# A helical minibinder against a Paracoccaceae host attachment protein

On the host attachment protein from Paracoccaceae, the binder covered a surface in two adjoining parts. One consisted of loops near the N-terminus, with proline, methionine and tyrosine side chains beside exposed backbone. The other was mostly helical and carried several aspartates and arginines. No experiments contributed here, and both the structures and the effects on binding were computed.

Target sequence: MAYLPKGAWVVVADQGRAIVLENTGPAMAPDLRRIDEIAAEVAEATDRPGRMPDPGPGQRSALEEADLPRLAGERMIRDLTARLGTAARDGRFDALVIVAAPQVLGAFRAARCDAVAGRVVAELDRNLISQPLPKIADAVQRVLAA

Starting binder, 71 residues: SEALRIVEEMLRENKKARKFGVRLLDRLLAAVKKDKEGFKGYQKIVKRFLKKSFEREVELEMMKEKIKKSE

In silico complex, binder last:
Amino acid sequence: MAYLPKGAWVVVADQGRAIVLENTGPAMAPDLRRIDEIAAEVAEATDRPGRMPDPGPGQRSALEEADLPRLAGERMIRDLTARLGTAARDGRFDALVIVAAPQVLGAFRAARCDAVAGRVVAELDRNLISQPLPKIADAVQRVLAA
Amino acid sequence: SEALRIVEEMLRENKKARKFGVRLLDRLLAAVKKDKEGFKGYQKIVKRFLKKSFEREVELEMMKEKIKKSE
Repeated sequence: MAYLPKGAWVVVADQGRAIVLENTGPAMAPDLRRIDEIAAEVAEATDRPGRMPDPGPGQRSALEEADLPRLAGERMIRDLTARLGTAARDGRFDALVIVAAPQVLGAFRAARCDAVAGRVVAELDRNLISQPLPKIADAVQRVLAA
Repeated sequence: SEALRIVEEMLRENKKARKFGVRLLDRLLAAVKKDKEGFKGYQKIVKRFLKKSFEREVELEMMKEKIKKSE
């Protein structure tokens, strides 16, 4: 049966942030430690910081302003996957577990490079970002054991 | 103890082999993009090796704990 290997990375993400965890304990007694965190940054809804005069139709639609959080989340996931790609090629982890709701998992799958994809050993379709680290470890262990 | 040292050495060697296998998988992923039929079989073999390396780690860790309890 499968356990979370020592040195494995666990990424927990939602639309607003991601945390990167490492299992520093043996596979039978995982001990997650936070090693990185990324937050999505959303521009102000009224983002007219530029100078006048008005050289064109710079007015943003309500649809564009409503999409700012989603676009920030997509940028965060691209940044996350770039960091994971560098770490993977540098040998920082050989196994990766992704924990995120389906929308975020989809964005991760679309943005990740082959080095990251080849190291993913499990995906959990859950938002556990607010949970204590021991609870996250337990949830991951249960999926790996299934 | 001698038993514990042996198990710890086996864990170290298993990790070294895994590191090599992971780097080989990276090369095979690049090769598959150029010649899918030619390299798909090798990719599968390396993936199976990596899976077994993770399974072996668990077995060795369980053995290590049993040795500690008996000592």

Binder helix 1 lay across the target's charged side, from Asp94 to Asp114 and Arg119, while helix 2 faced the target loops containing Pro5 and Met28. Each variant was made from the working design, the best one up to that point, and compared with it.

## Met62Trp

Met62, on binder helix 2, rested against Tyr3 and Met28 of the target. Replacing it with tryptophan made predicted binding much weaker, and the starting sequence remained the working design.

The variant could not be placed reliably on the target, so its contacts were unknown. A flexible methionine can adapt to a loop surface, and the large, rigid indole may have fitted less easily.

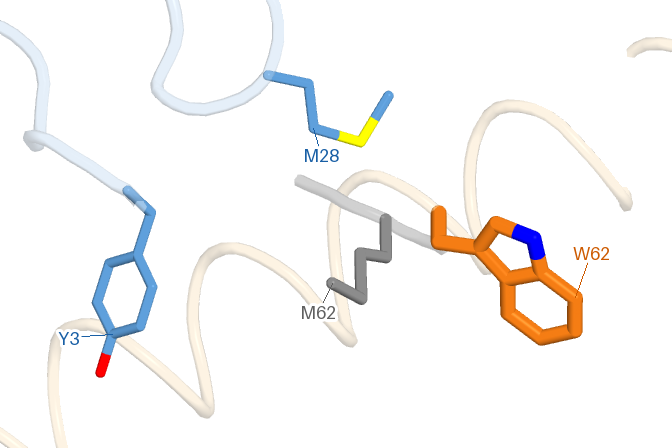
Met62Trp beside target Tyr3 and Met28, with the old side chain in gray, the new one in orange and target residues in blue. Throughout, dashed lines are the polar contacts of just the one model drawn; a bond that most other predictions lack is treated as absent in the text.

## Lys15Met

Lys15, on binder helix 1, had no consistent contact with the target. The methionine variant was a better predicted binder and became the working design.

Met15 only grazed the target's Lys6 and Asp94, and binder Phe54 lost its contact with Asp94. These changes hardly explain the gain. One possibility is that removing a positive charge near Lys6 eased repulsion.

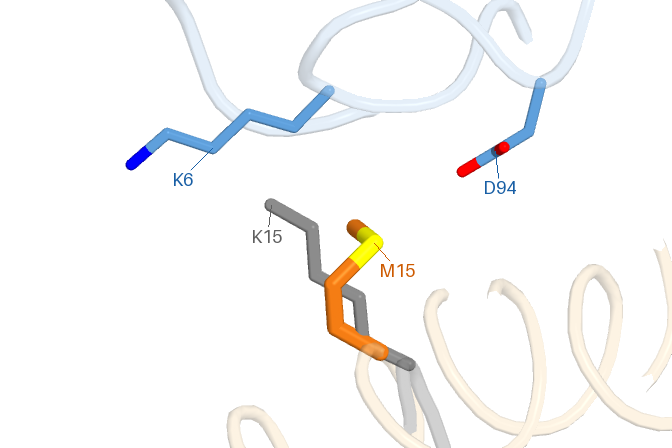
Lys15Met with the target's Lys6 and Asp94.

## Glu57Leu and Met62Glu

On binder helix 2, Glu57 lay against target Pro5 and hydrogen-bonded to the backbone of Lys6, while Met62 touched target Met28. With both mutated, the modelled interface deteriorated sharply, and neither mutation was kept.

No dependable binding arrangement emerged. A leucine side chain cannot make the hydrogen bond, and glutamate would put a charge against a nonpolar partner. Either could have been responsible.

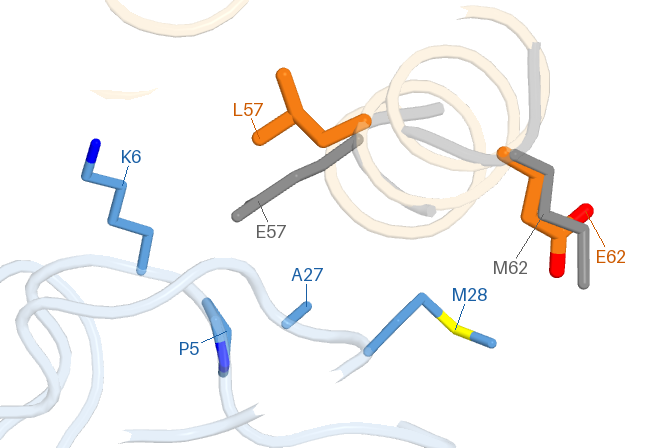
Glu57Leu and Met62Glu laid onto the earlier design's pose, near target Pro5, Lys6, Ala27 and Met28.

## Glu61Phe

Binder Glu61, also on helix 2, sat against target Pro26 and Ala27 and hydrogen-bonded to the backbone of Ala27 and Met28. Phenylalanine here gave a far poorer predicted binder and was set aside.

The position of the variant on the target was uncertain. A carboxylate can accept hydrogen bonds from consecutive backbone NH groups in a loop, and a phenyl ring would probably cover those groups without satisfying them.

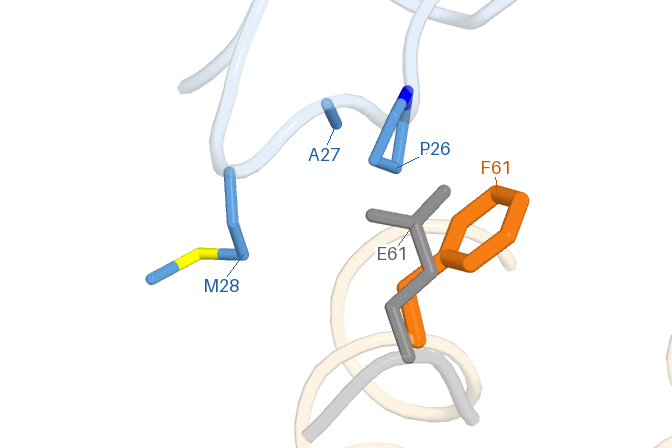
Glu61Phe at the target loop of Pro26, Ala27 and Met28.

## Arg18Ile

Arg18, on binder helix 1, leaned on the target's Asp94. Changing it to isoleucine was expected to hurt binding greatly, so arginine stayed.

No new contacts could be assigned with confidence. Although the original contact was not modelled as a salt bridge, a long, positive side chain plausibly suited the acidic Asp94. Isoleucine has neither the reach nor the charge.

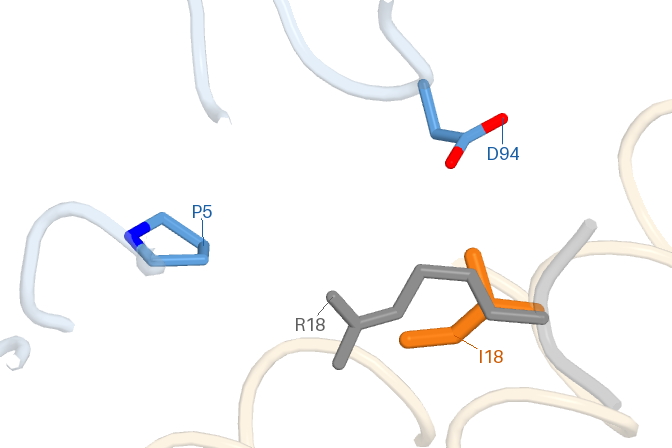
Arg18Ile with target Pro5 and Asp94.

## Glu61Arg

This variant put arginine in place of binder Glu61, the hydrogen-bond partner of the target's Ala27 and Met28 backbone. Predicted binding was far weaker, and the working design did not change.

The complex had no well-defined structure. Arginine is polar, but its side chain donates hydrogen bonds. Together with the phenylalanine result, this suggested that the loop needed an acceptor.

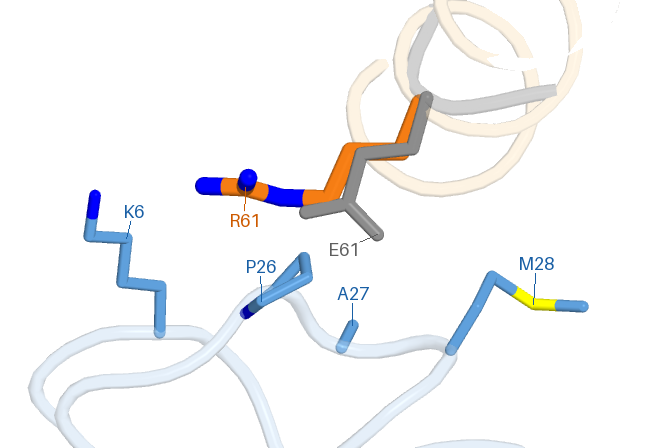
Glu61Arg superimposed on the earlier design's pose, with target Lys6, Pro26, Ala27 and Met28.

## Arg18Glu

Arg18Glu reversed the charge of the binder residue lying against target Asp94. The result was a much poorer predicted binder, which was not carried forward.

It had no reliable placement on the target. Repulsion between two carboxylates may have contributed, but neutral isoleucine had also fared badly, so losing arginine was probably costly in itself.

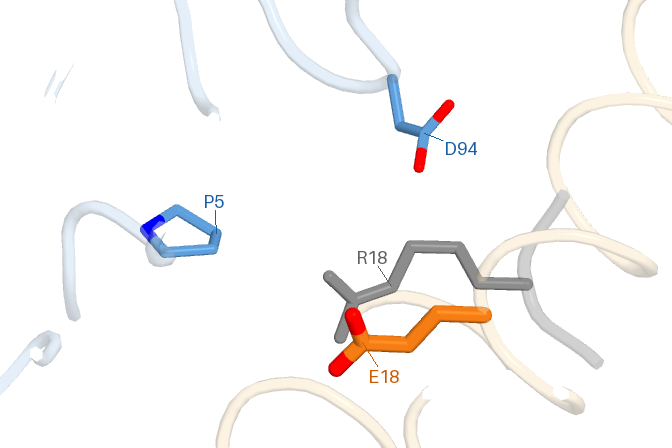
Arg18Glu near Pro5 and Asp94 of the target.

## Phe54Leu

Phe54, on binder helix 2, nestled among the target's Met1, Pro5 and Ala95. With leucine in its place, the modelled interface deteriorated severely, and phenylalanine was retained.

Where the leucine would sit could not be established. Both residues are hydrophobic, so size and shape were the likely issue: the broad aromatic ring may have spanned nonpolar groups that leucine could not reach together.

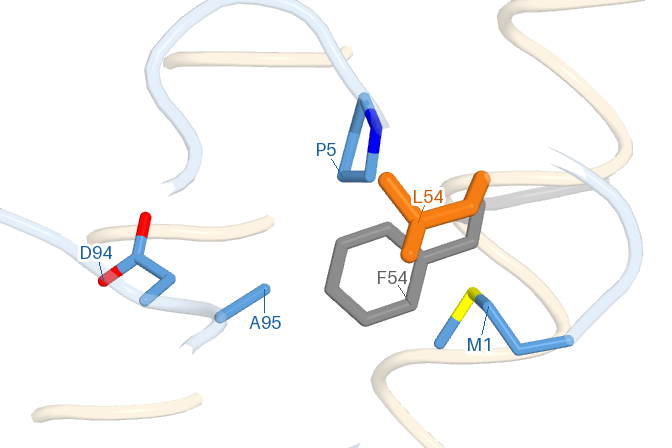
Phe54Leu among target Met1, Pro5, Asp94 and Ala95.

## Glu57Tyr

Tyrosine replaced binder Glu57, which touched target Pro5 and hydrogen-bonded to the Lys6 backbone. The mutation was expected to hurt substantially and was dropped.

The prediction did not settle on a bound arrangement. Tyrosine can form hydrogen bonds, but its hydroxyl sits at the end of a bulky ring and probably could not stand in for the carboxylate. A negative charge near Lys6 was also lost.

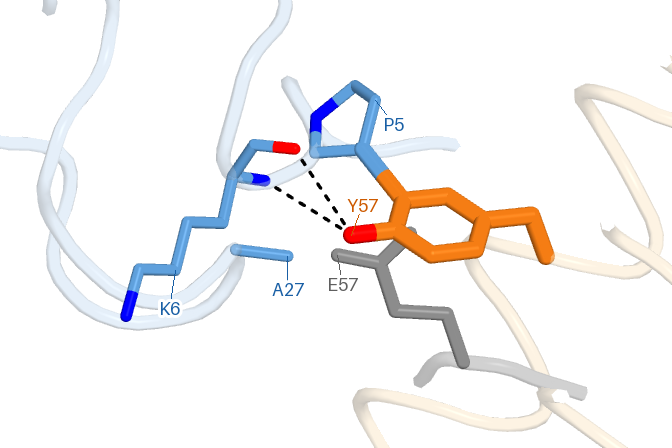
Glu57Tyr with target Pro5, Lys6 and Ala27.

## Lys19Gln and Leu29Tyr

On binder helix 1, Lys19 formed a salt bridge with target Asp94 and a hydrogen bond to the Gly91 backbone, while Leu29 touched target Asp114. Predicted binding was stronger with the two mutations, and both joined Lys15Met in the working design.

Gln19 kept only a glancing contact with Asp94. Tyr29 lay against Asp114 and Gly118 of the target, and binder Leu25 now reached Gly118 as well. Glycine leaves a flat patch on a helix that a ring can cover, so added packing may have outweighed the lost polar contacts. Neither mutation was tested alone, however.

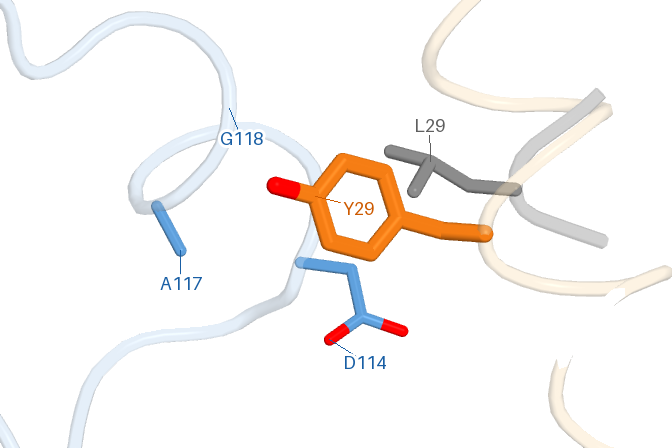
Leu29Tyr beside target Asp114, Ala117 and Gly118.

## Leu11Tyr

Leu11, early in binder helix 1, made no lasting contact with the target. The modelled interface improved with tyrosine, and the mutation was added to the working design.

Tyr11 only brushed the target's Lys6. Aromatic rings can interact favorably with lysine, but so light a contact left the cause unclear.

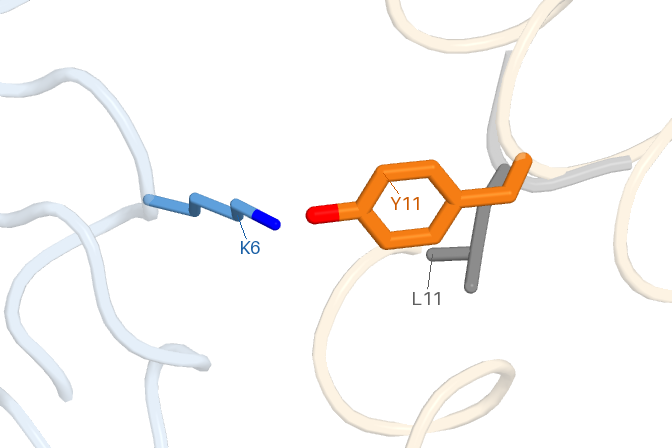
Leu11Tyr and the target's Lys6.

## Arg23Asp and Glu61Phe

In the working design, Arg23 on helix 1 hydrogen-bonded to the backbone of target Arg89, and Glu61 still held the target loop from Pro26 to Met28. Mutating both gave a far poorer predicted binder, and the pair was discarded.

There was no trustworthy complex to inspect. Glu61Phe had been very damaging alone and could account for the result, so little could be inferred about Asp23.

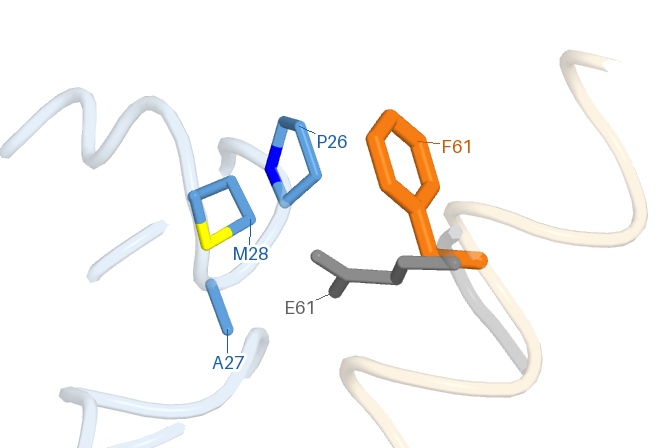
Glu61Phe in the double variant, with target Pro26, Ala27 and Met28.

## Gln19Val and Tyr29Arg

Binder Gln19 lightly touched target Gly91 and Asp94, and Tyr29 covered target Asp114 and Gly118. With valine and arginine at these positions, predicted binding was much weaker, so Gln19 and Tyr29 stayed.

The variant's binding mode was unresolved. Arginine could in principle pair with Asp114, but it may have covered the glycine patch less well, and valine is less favorable in a helix than glutamine. The two effects could not be separated.

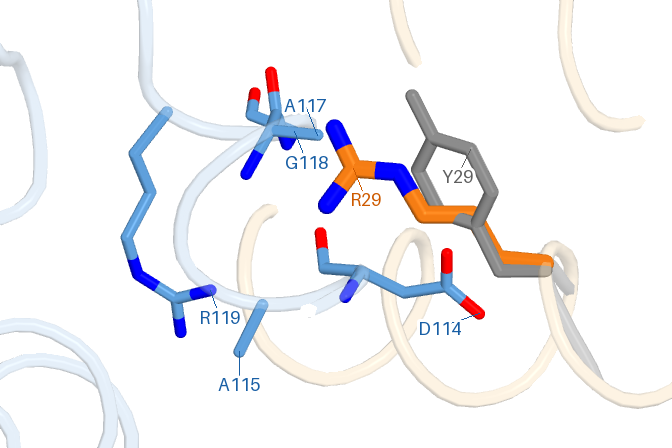
Tyr29Arg laid onto the earlier design's pose, with target Asp114, Ala115, Ala117, Gly118 and Arg119.

## Arg23Lys and Glu57Leu

Both binder residues hydrogen-bonded to target backbone, Arg23 at Arg89 and Glu57 at Lys6. The modelled interface deteriorated greatly when they were changed, and the working design was kept.

No contacts could be read reliably. Lysine preserves the charge at position 23, whereas leucine removes the carboxylate at 57. Every variant lacking Glu57 had fared very badly, which made Glu57Leu the likelier cause without clearing Arg23Lys.

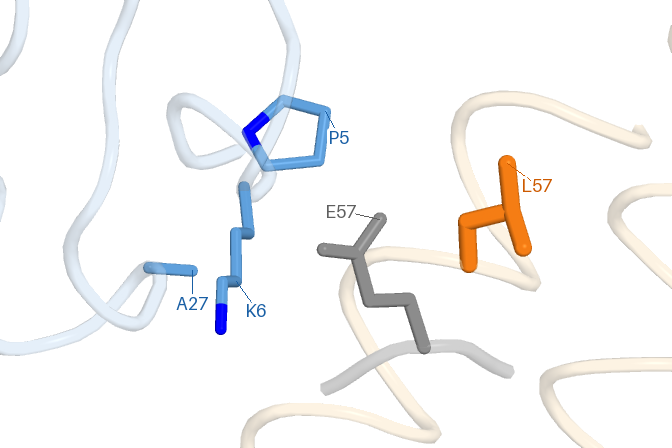
Glu57Leu near target Pro5, Lys6 and Ala27.

## Arg18Asn

Asparagine, short and polar, replaced binder Arg18 at its contact with target Asp94. This was expected to hurt binding severely and was not adopted.

Again the binder could not be positioned with confidence. Nonpolar, acidic and neutral polar replacements had all done poorly, consistent with a need for arginine's length, its charge or both.

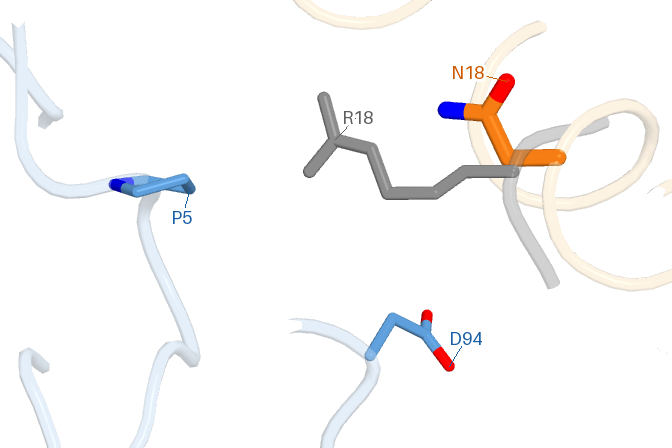
Arg18Asn overlaid on the earlier design's pose, with target Pro5 and Asp94.

## Arg23Gln and Met62Trp

Binder Arg23 bonded to the backbone of target Arg89, and Met62 rested on target Met28. The double variant was a poorer predicted binder and was not kept.

Gln23 had no persistent target contact, while Trp62 still lay against Met28. The lost hydrogen bond, the bulkier ring or both may have been responsible. The decline was smaller than for Met62Trp in the starting design, perhaps because the mutations since added to helix 1 helped hold the binder in place.

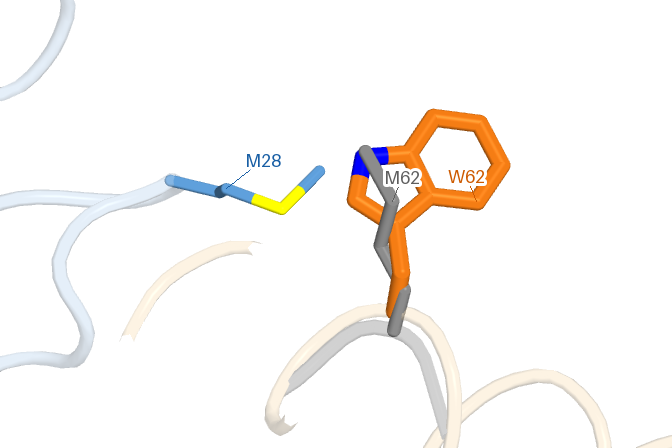
Met62Trp in the double variant, beside target Met28.

## The final design

The best design carried Leu11Tyr, Lys15Met, Lys19Gln and Leu29Tyr. It was a far better predicted binder than the start, and its interface was modelled with confidence.

Final sequence: SEALRIVEEMYRENMKARQFGVRLLDRLYAAVKKDKEGFKGYQKIVKRFLKKSFEREVELEMMKEKIKKSE

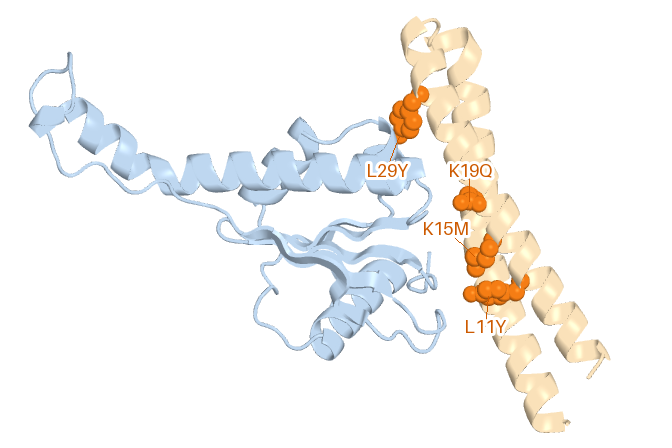
The whole final complex, with the target in pale blue, the binder in pale orange and side chains that differ from the start as orange spheres.

## What this target wants from a binder

On binder helix 2, the predictions favored glutamates at 57 and 61, hydrogen-bonded to target backbone at Lys6 and at Ala27 and Met28. Nonpolar side chains surrounded them: Phe54 against target Met1, Pro5, Ala95 and Val121, Val58 against target Tyr3 and Met28, and a flexible Met62 against Met28.

On helix 1, they favored arginine at 18 beside target Asp94, and Tyr11 and an uncharged Met15 near target Lys6. Tyr29 over target Asp114 and Gly118 was favored in combination with Gln19. Binder Arg23 reached the target's Arg89 backbone but was never changed alone. Binder Asp26 and Lys33 formed salt bridges with target Arg119 and Asp114, and binder Val22 and Leu25 added packing, though none of these four, nor Val58, was varied.

The predictions argued against replacing either loop-binding glutamate, shrinking Phe54 to leucine, enlarging Met62 to tryptophan, or exchanging Arg18 for a shorter neutral or acidic residue.